# Side-chain preferences of a minibinder against a Solanum pectinesterase inhibitor domain

A phenylalanine, with two valines nearby, marks a hydrophobic patch on the helical surface of a pectinesterase inhibitor domain-containing protein from Solanum. This protein is the target of a 69-residue minibinder. Every structure described here, and every gain, loss or absence of change, is a computational estimate rather than a measurement.

Target sequence: MQKRHDLIDDICKKTIDDKLCVDSLRADPRSSSADKKGLAHIMLQLSLAKANGTYNQYLVLMKQPMEPILKQCIQICRDNYYITVTELISSIKYLDENDFFNAKSDAGAAVTCTVTCEESFTEWHPIRKDPLKKENDAFFHFNVMLSSLLNLL

Starting binder: KKKLTEKKIMIIVAESQDDEEFAEMLAEEALKVGATLEELKELLKEVWGNNPDIVEEIIKAVEEKLKKL

Folding the sequences together gives this model.
């Protein structure tokens, strides 16, 4: 009998990052019985958890004293990660409704918000460093991979 | 002057709704920055490194969109 990981391998190799896709899904116990739509649902839930985590990290940073331009950059990221969280919640809802067009659209908007967050740090001189650049870059890459997965539906 | 990057292609992956729009957005970006089809193909190989058939399908679709632009 073919093992469950054959479907994961088949889907993930069509994404922009098959290793990240495979590792993420195989680490999640819900994947063992999921079909293609179920795998996309799991990936959206993983993305939502990551977005919530990073959103909360920006909230914590906002409580610290900092120079005004850096604070403004971090406020932009907080606001964009709030939008990211709401877009991913909406994407999951559309996926549940088999509305793949709008599921894809809302997940794509989440990627745009992360770009807006990172670009805020280079708008003014001297340029500032995003304290959460590693988290934001990782989230960007994960969500582009997720978008390429959603295209398979 | 801007040039076509892997990051820009990844943003277009996320922003496009389907394969037709993806090819159209890629064609428009390539024209905007003056990227050749050869440059685009090499970048697509970096983005879809394990999928040469997908890269060829994308290039064909971009070529068709460029003829209409």
């Amino acid at each position: 009998m073919q093992k469950r990981h054959d479907l994961i391998d088949d889907i993930c190799k069509k994404t922009i990052d098959d290793k990240l896709c495979v590792d993420s899904l195989r680490a999640d116990p819900r994947s063992s019985s999921a079909d293609k739509k179920g795998l996309a649902h799991i990936m959206l839930q993983l993305s939502l958890a990551k977005a919530n985590g990073t959103y909360n990290q920006y909230l914590v940073l906002m409580k610290q004293p900092m120079e005004p331009i850096l604070k403004q950059c971090i406020q932009i990221c907080r606001d964009n990660y709030y939008i990211t969280v709401t877009e991913l919640i909406s994407s999951i809802k559309y996926l549940d409704e088999n509305d793949f067009f709008n599921a894809k659209s809302d997940a794509g908007a989440a990627v745009t918000c992360t770009v807006t967050c990172e670009e805020s740090f280079t708008e003014w001189h001297p340029i500032r460093k995003d304290p959460l650049k590693k988290e934001n870059d990782a989230f960007f890459h994960f969500n582009v991979m997720l978008s390429s997965l959603l295209n398979l539906l | 002057k801007k040039k076509l990057t892997e990051k820009k292609i990844m943003i277009i992956v996320a922003e496009s709704q389907d394969d037709e729009e993806f090819a159209e957005m890629l064609a428009e970006e390539a024209l905007k920055v003056g990227a050749t089809l050869e440059e685009l193909k090499e970048l697509l190989k970096e983005v879809w490194g394990n999928n040469p058939d997908i890269v060829e399908e994308i290039i064909k679709a971009v070529e068709e969109k460029l003829k209409k632009l």

In the starting model, binder K7, M10 and I11, all on helix 1, surround that phenylalanine, target F140. The end of this helix and the following loop meet target F101 and K104, while binder residues from 47 to 54 cover target K13, K14 and I16. Each variant is made from the best design so far, the incumbent, and compared with it. Mutated positions always belong to the binder.

## Helix 1 and the flanking loops

The first variant changes M to L at position 10, I to V at position 11 and E to Q at position 15, and is expected to be a weaker binder. L10 keeps target F140 and V144 and adds I16, but the shorter V11 loses target V115, and Q15 only grazes the surface. Binder V13 also loses its backbone hydrogen bond to target K104, suggesting a less well seated helix.

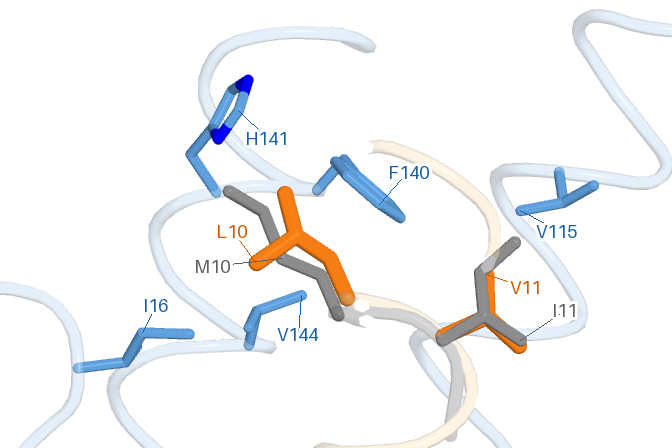
M to L at position 10 and I to V at position 11 near target V115, F140 and V144, with old side chains gray, new ones orange and target residues blue. These views use one predicted model apiece and draw its polar contacts as dashes; some don't hold up in repeat predictions, and the text doesn't count them.

Combining V to P at position 13, S to N at position 16 and I to V at position 54 gives a much weaker predicted binder, with no reliable placement on the target. Previously, the backbones of V13 and S16 both bond to target K104, and I54 rests against target K14. Proline may distort the end of helix 1, although its effect is not isolated.

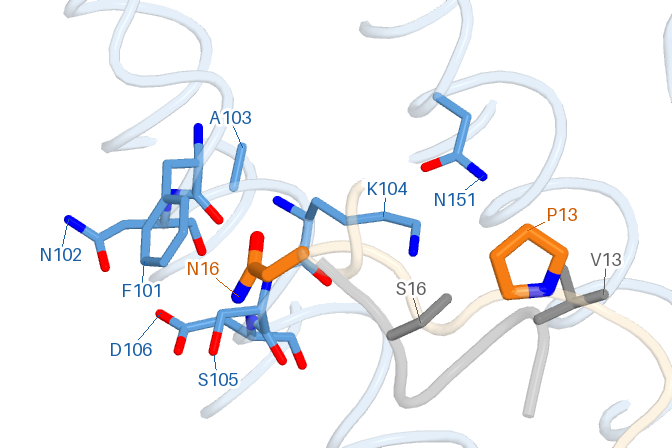
V to P at position 13 and S to N at position 16, laid onto the earlier pose, near target F101 and K104.

With A to K at position 14, Q to E at position 17 and N to L at position 51, binding is expected to be far weaker, and the binding mode is uncertain. In the incumbent, A14 meets target V111, Q17 meets target F101 and N51 bonds to the backbone of target K13. Lysine may be too large for alanine's place, and a leucine side chain cannot hydrogen-bond.

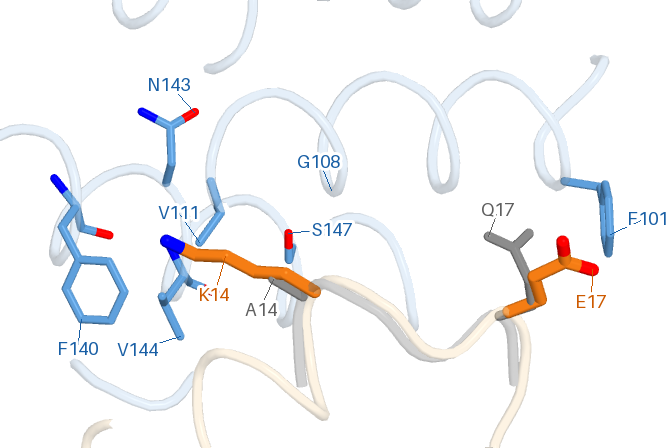
A to K at position 14 and Q to E at position 17, laid onto the earlier pose, near target F101 and V111.

The mutations V to E at position 13, V to S at position 47 and N to R at position 50 yield a weaker predicted binder. E13 and R50 form salt bridges with target K104 and D18, respectively, but E13 loses target V144, and S47 offers target I16 a small polar neighbour. The charge pairs apparently fail to repay the lost hydrophobic packing.

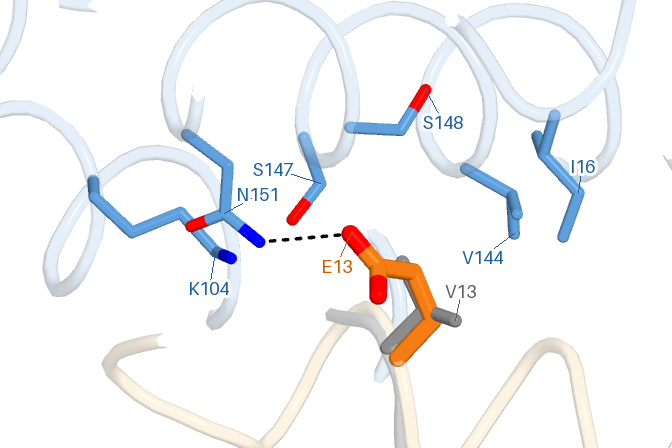
V to E at position 13, with target K104, V144 and N151.

A variant carrying K to R at position 7, M to A at position 10 and N to R at position 50 is expected to be a much weaker binder. R7 only brushes target F140, and R50 finds no stable partner this time. A10 still reaches target F140 and V144, but probably fills the space beside them less completely than methionine.

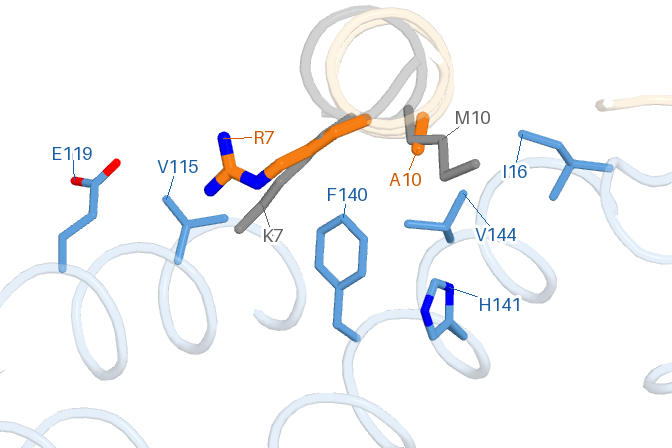
M to A at position 10 and K to R at position 7, beside target F140 and V144.

Changing K to E at position 2, V to L at position 13 and G to P at position 49 produces a stronger predicted binder, and all three mutations are carried forward. The contacts do not readily explain this. E2 has no lasting partner, while L13 and P49 touch the target only lightly, although binder M10 gains target I16. Proline might stiffen its loop.

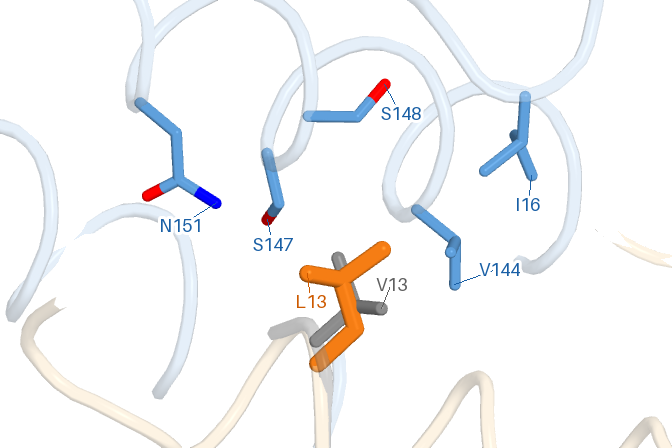
V to L at position 13, among target I16, V144 and S148.

The next variant has K to A at position 7, A to L at position 14 and N to F at position 51, and is expected to bind far more weakly. It cannot be placed reliably, leaving the former contacts with target F140, V111 and K13 in doubt. Crowding at position 14 is again plausible, but so is the loss of binder N51's hydrogen bond.

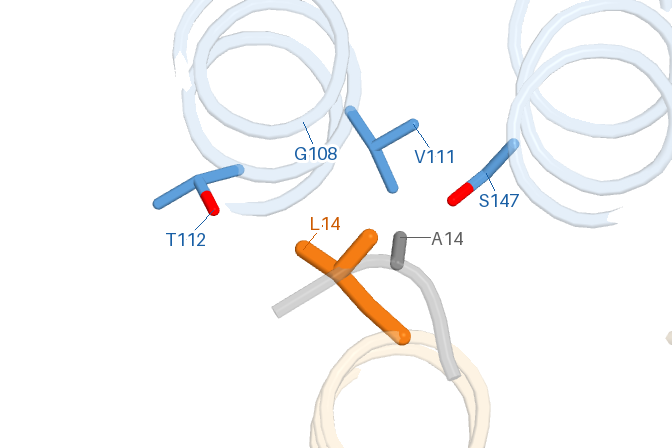
A to L at position 14, with target G108, V111 and T112.

## The rim at target I16 and N151

Together, D to N at position 18, D to M at position 19 and W to Y at position 48 make a stronger predicted binder, which becomes the incumbent. Neither aspartate has a steady partner, whereas M19, on helix 2, lies against target N151, which N18 also grazes. Y48 keeps target I16 and trades tryptophan's hydrogen bond to the target K14 backbone for packing against T15. Binder L13 adds target S147, so broader coverage may underlie the gain.

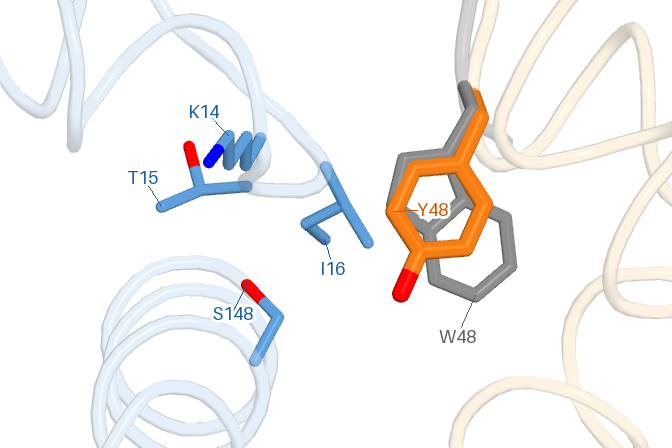
W to Y at position 48, beside target K14, T15 and I16.

After L to V at position 13, S to G at position 16 and L to A at position 40, the design is expected to be a much weaker binder. The backbone bonds to target K104 persist, but V13 lacks leucine's contact with target S147, and binder M19 leaves target N151. Glycine may loosen the loop, and A40, which has no steady target contact, may weaken the binder's own fold.

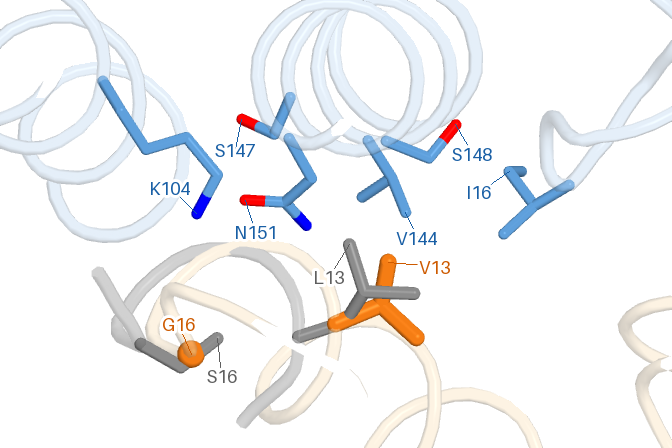
L to V at position 13 and S to G at position 16, near target K104, S147 and S148.

Introducing K to A at position 7, M to L at position 19 and Y to R at position 48 greatly weakens predicted binding. R48 forms a salt bridge with target D18 and bonds to the target T15 backbone, but the binder shifts. Its A7 and I11 lose target F140, L13 loses target S147 and S148, and L19 misses target N151. New polar contacts again seem a poor exchange for packing.

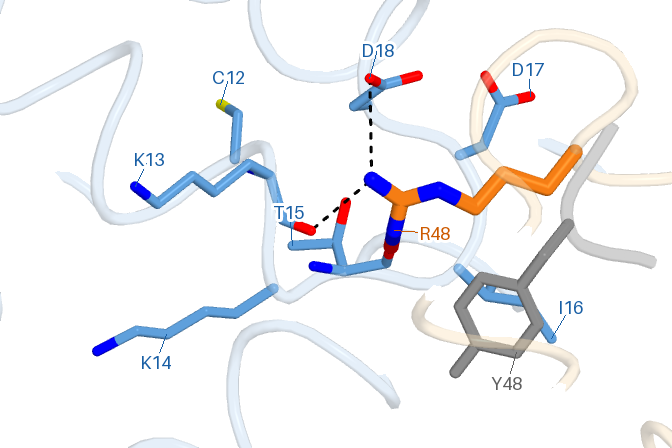
Y to R at position 48, with the old binder laid onto the new pose, near target T15, I16 and D18.

## The surface from target F140 to F101

For M to F at position 10, I to V at position 11 and S to D at position 16, the prediction is a far weaker binder without a dependable pose. The original M10 and I11 cover target F140, and S16 bonds to target K104. Because that bond uses the backbone, a negative side chain need not help and might change the loop's shape.

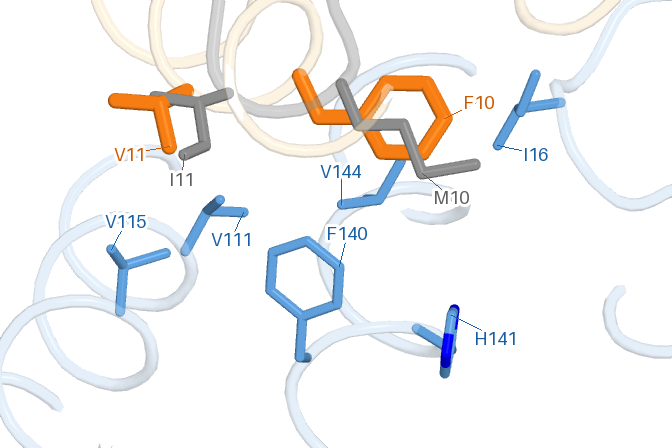
M to F at position 10 and I to V at position 11, with target V115, F140 and V144.

A design with I to V at position 11, Q to E at position 17 and V to E at position 47 is expected to be a much weaker binder. V11 again loses target V115, while binder L13 and M19 lose target S147 and N151. Both glutamates keep their predecessors' partners, but place charge beside the nonpolar target residues F101 and I16, which is probably costly.

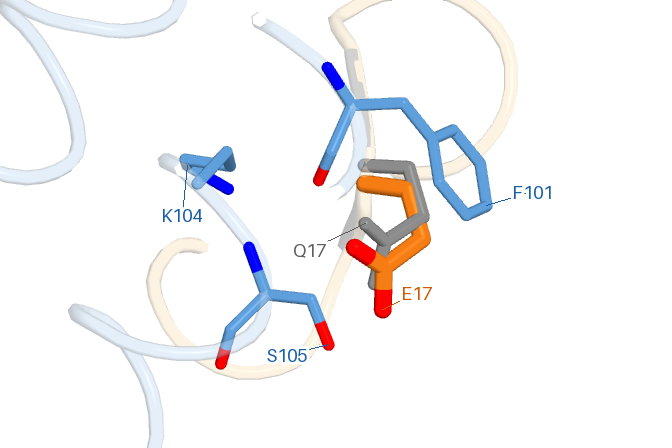
Q to E at position 17, beside target F101, K104 and S105.

The combination of M to Q at position 10, E to A at position 15 and N to L at position 18 gives a far weaker predicted binder whose placement is unresolved. E15 and N18 only skim the target, whereas M10 sits among target I16, F140 and V144. A polar amide in that hydrophobic patch is therefore a likely, though unproven, cause.

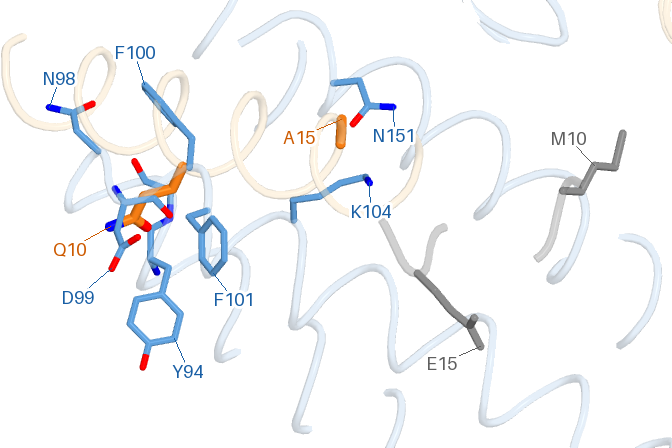
M to Q at position 10 and E to A at position 15, laid onto the earlier pose, with target F101, K104 and N151.

With K to Q at position 1, E to K at position 15 and E to L at position 21, the design is expected to be a stronger binder and replaces the incumbent. Q1 has no steady partner, but K15 settles against target T112, which glutamate only grazes, and L21 brings helix 2 onto target F101. Leucine suits an aromatic surface, and lysine's aliphatic stem suits threonine's methyl group, so either could contribute.

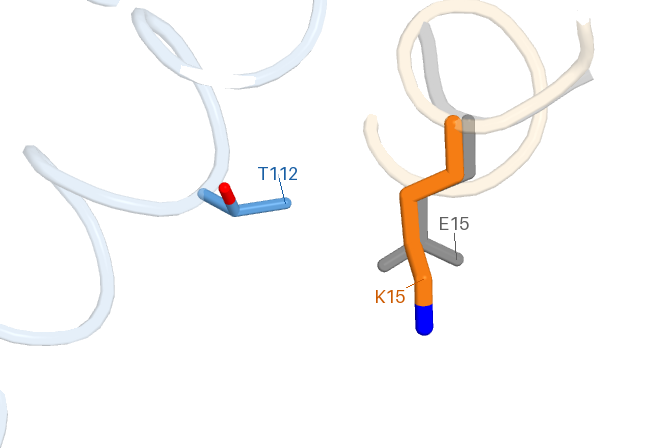
E to K at position 15, with target T112.

## Target I16 and the neighbouring hydrophobic patch

Mutating K to E at position 7, Y to L at position 48 and N to M at position 50 leaves a much weaker predicted binder with no trustworthy pose. In the incumbent, K7 meets target F140, Y48 covers target T15 and I16, and N50 now hydrogen-bonds to target D18. Removing both the ring and the amide may release this loop.

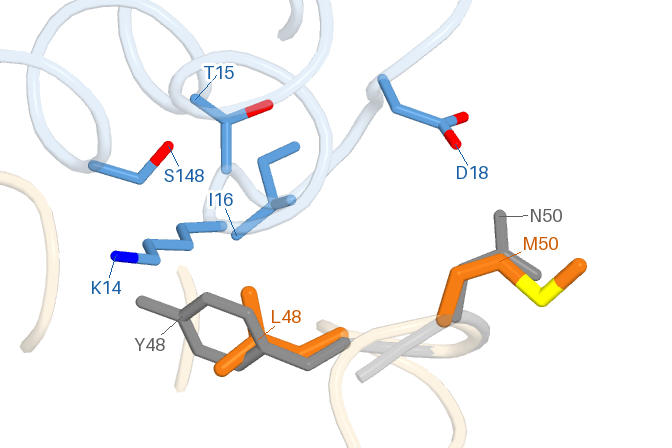
Y to L at position 48 and N to M at position 50, laid onto the earlier pose, near target T15, I16 and D18.

The variant with M to A at position 10, S to D at position 16 and P to D at position 49 is expected to be a far weaker binder, and its contacts cannot be assigned with confidence. Alanine removes most of the side chain covering target F140 and V144. The aspartates may disturb the loops facing target K104 and I16.

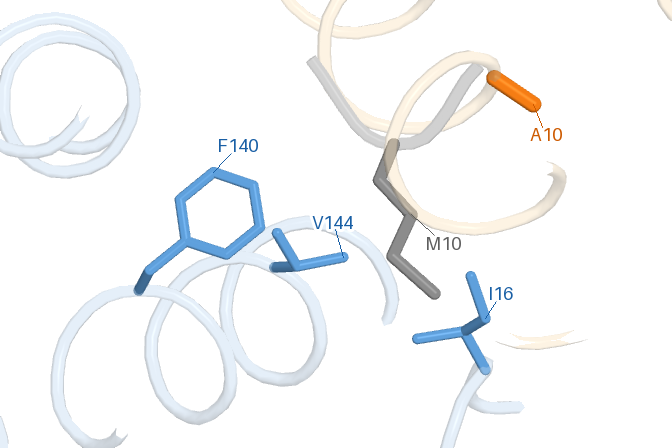
M to A at position 10, among target I16, F140 and V144.

Changing K to E at position 7, M to F at position 10 and L to F at position 21 leaves predicted binding about the same, and the incumbent stays. F10 retains target F140 and V144, and F21 retains target F101, although E7 only brushes F140 and binder L13 loses target S147. Since E7 and F10 are tolerated here, their companion mutations are the likelier causes of the earlier losses.

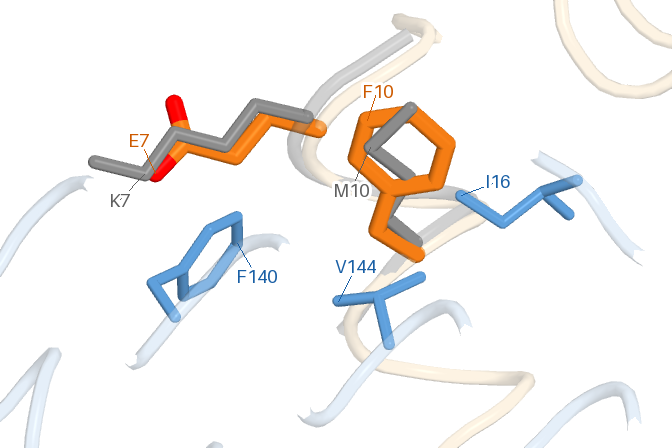
M to F at position 10 and K to E at position 7, near target I16, F140 and V144.

## The interface as a whole

The best design is the incumbent established by the fourteenth variant. It differs from the start in having Q1, E2, L13, K15, N18, M19, L21, Y48 and P49. It is expected to be a much stronger binder than the starting design, and its interface is modelled with confidence.

Final binder: QEKLTEKKIMIILAKSQNMELFAEMLAEEALKVGATLEELKELLKEVYPNNPDIVEEIIKAVEEKLKKL

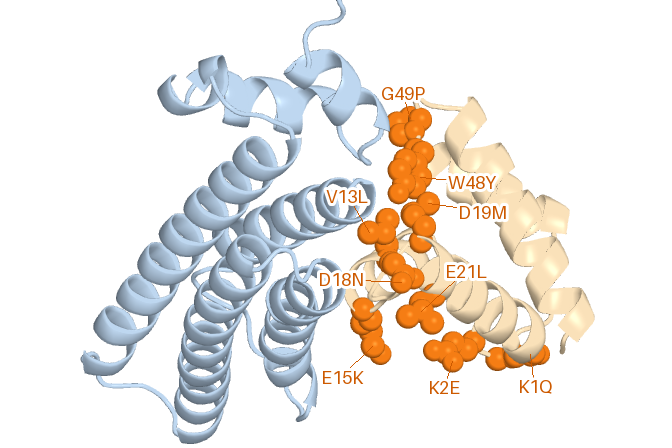
The final complex, with the target pale blue, the binder pale orange and side chains that differ from the start as orange spheres.

Because the mutations come in groups, preferences at single positions remain inferences. On binder helix 1, the predictions favor a large nonpolar residue, methionine or phenylalanine, at position 10 against target F140 and V144, and isoleucine at 11 to reach target V115. They also favor leucine at 13 beside target S147 and S148, a small alanine at 14 against target V111, and lysine at 15 over target T112. Serine is preferred at binder position 16, whose backbone joins that of 13 in holding target K104.

Around this core, the favored binder covers target F101 with Q17 and leucine or phenylalanine at 21, and reaches target N151 with M19. It sets V47 and an aromatic residue at 48 against target I16, and keeps asparagines at 50 and 51 for hydrogen bonds to target D18 and K13. The predictions disfavor shrinking binder positions 10 or 11, enlarging 14, replacing S16, putting polar groups at 10 or 47, and gaining salt bridges at the expense of hydrophobic packing.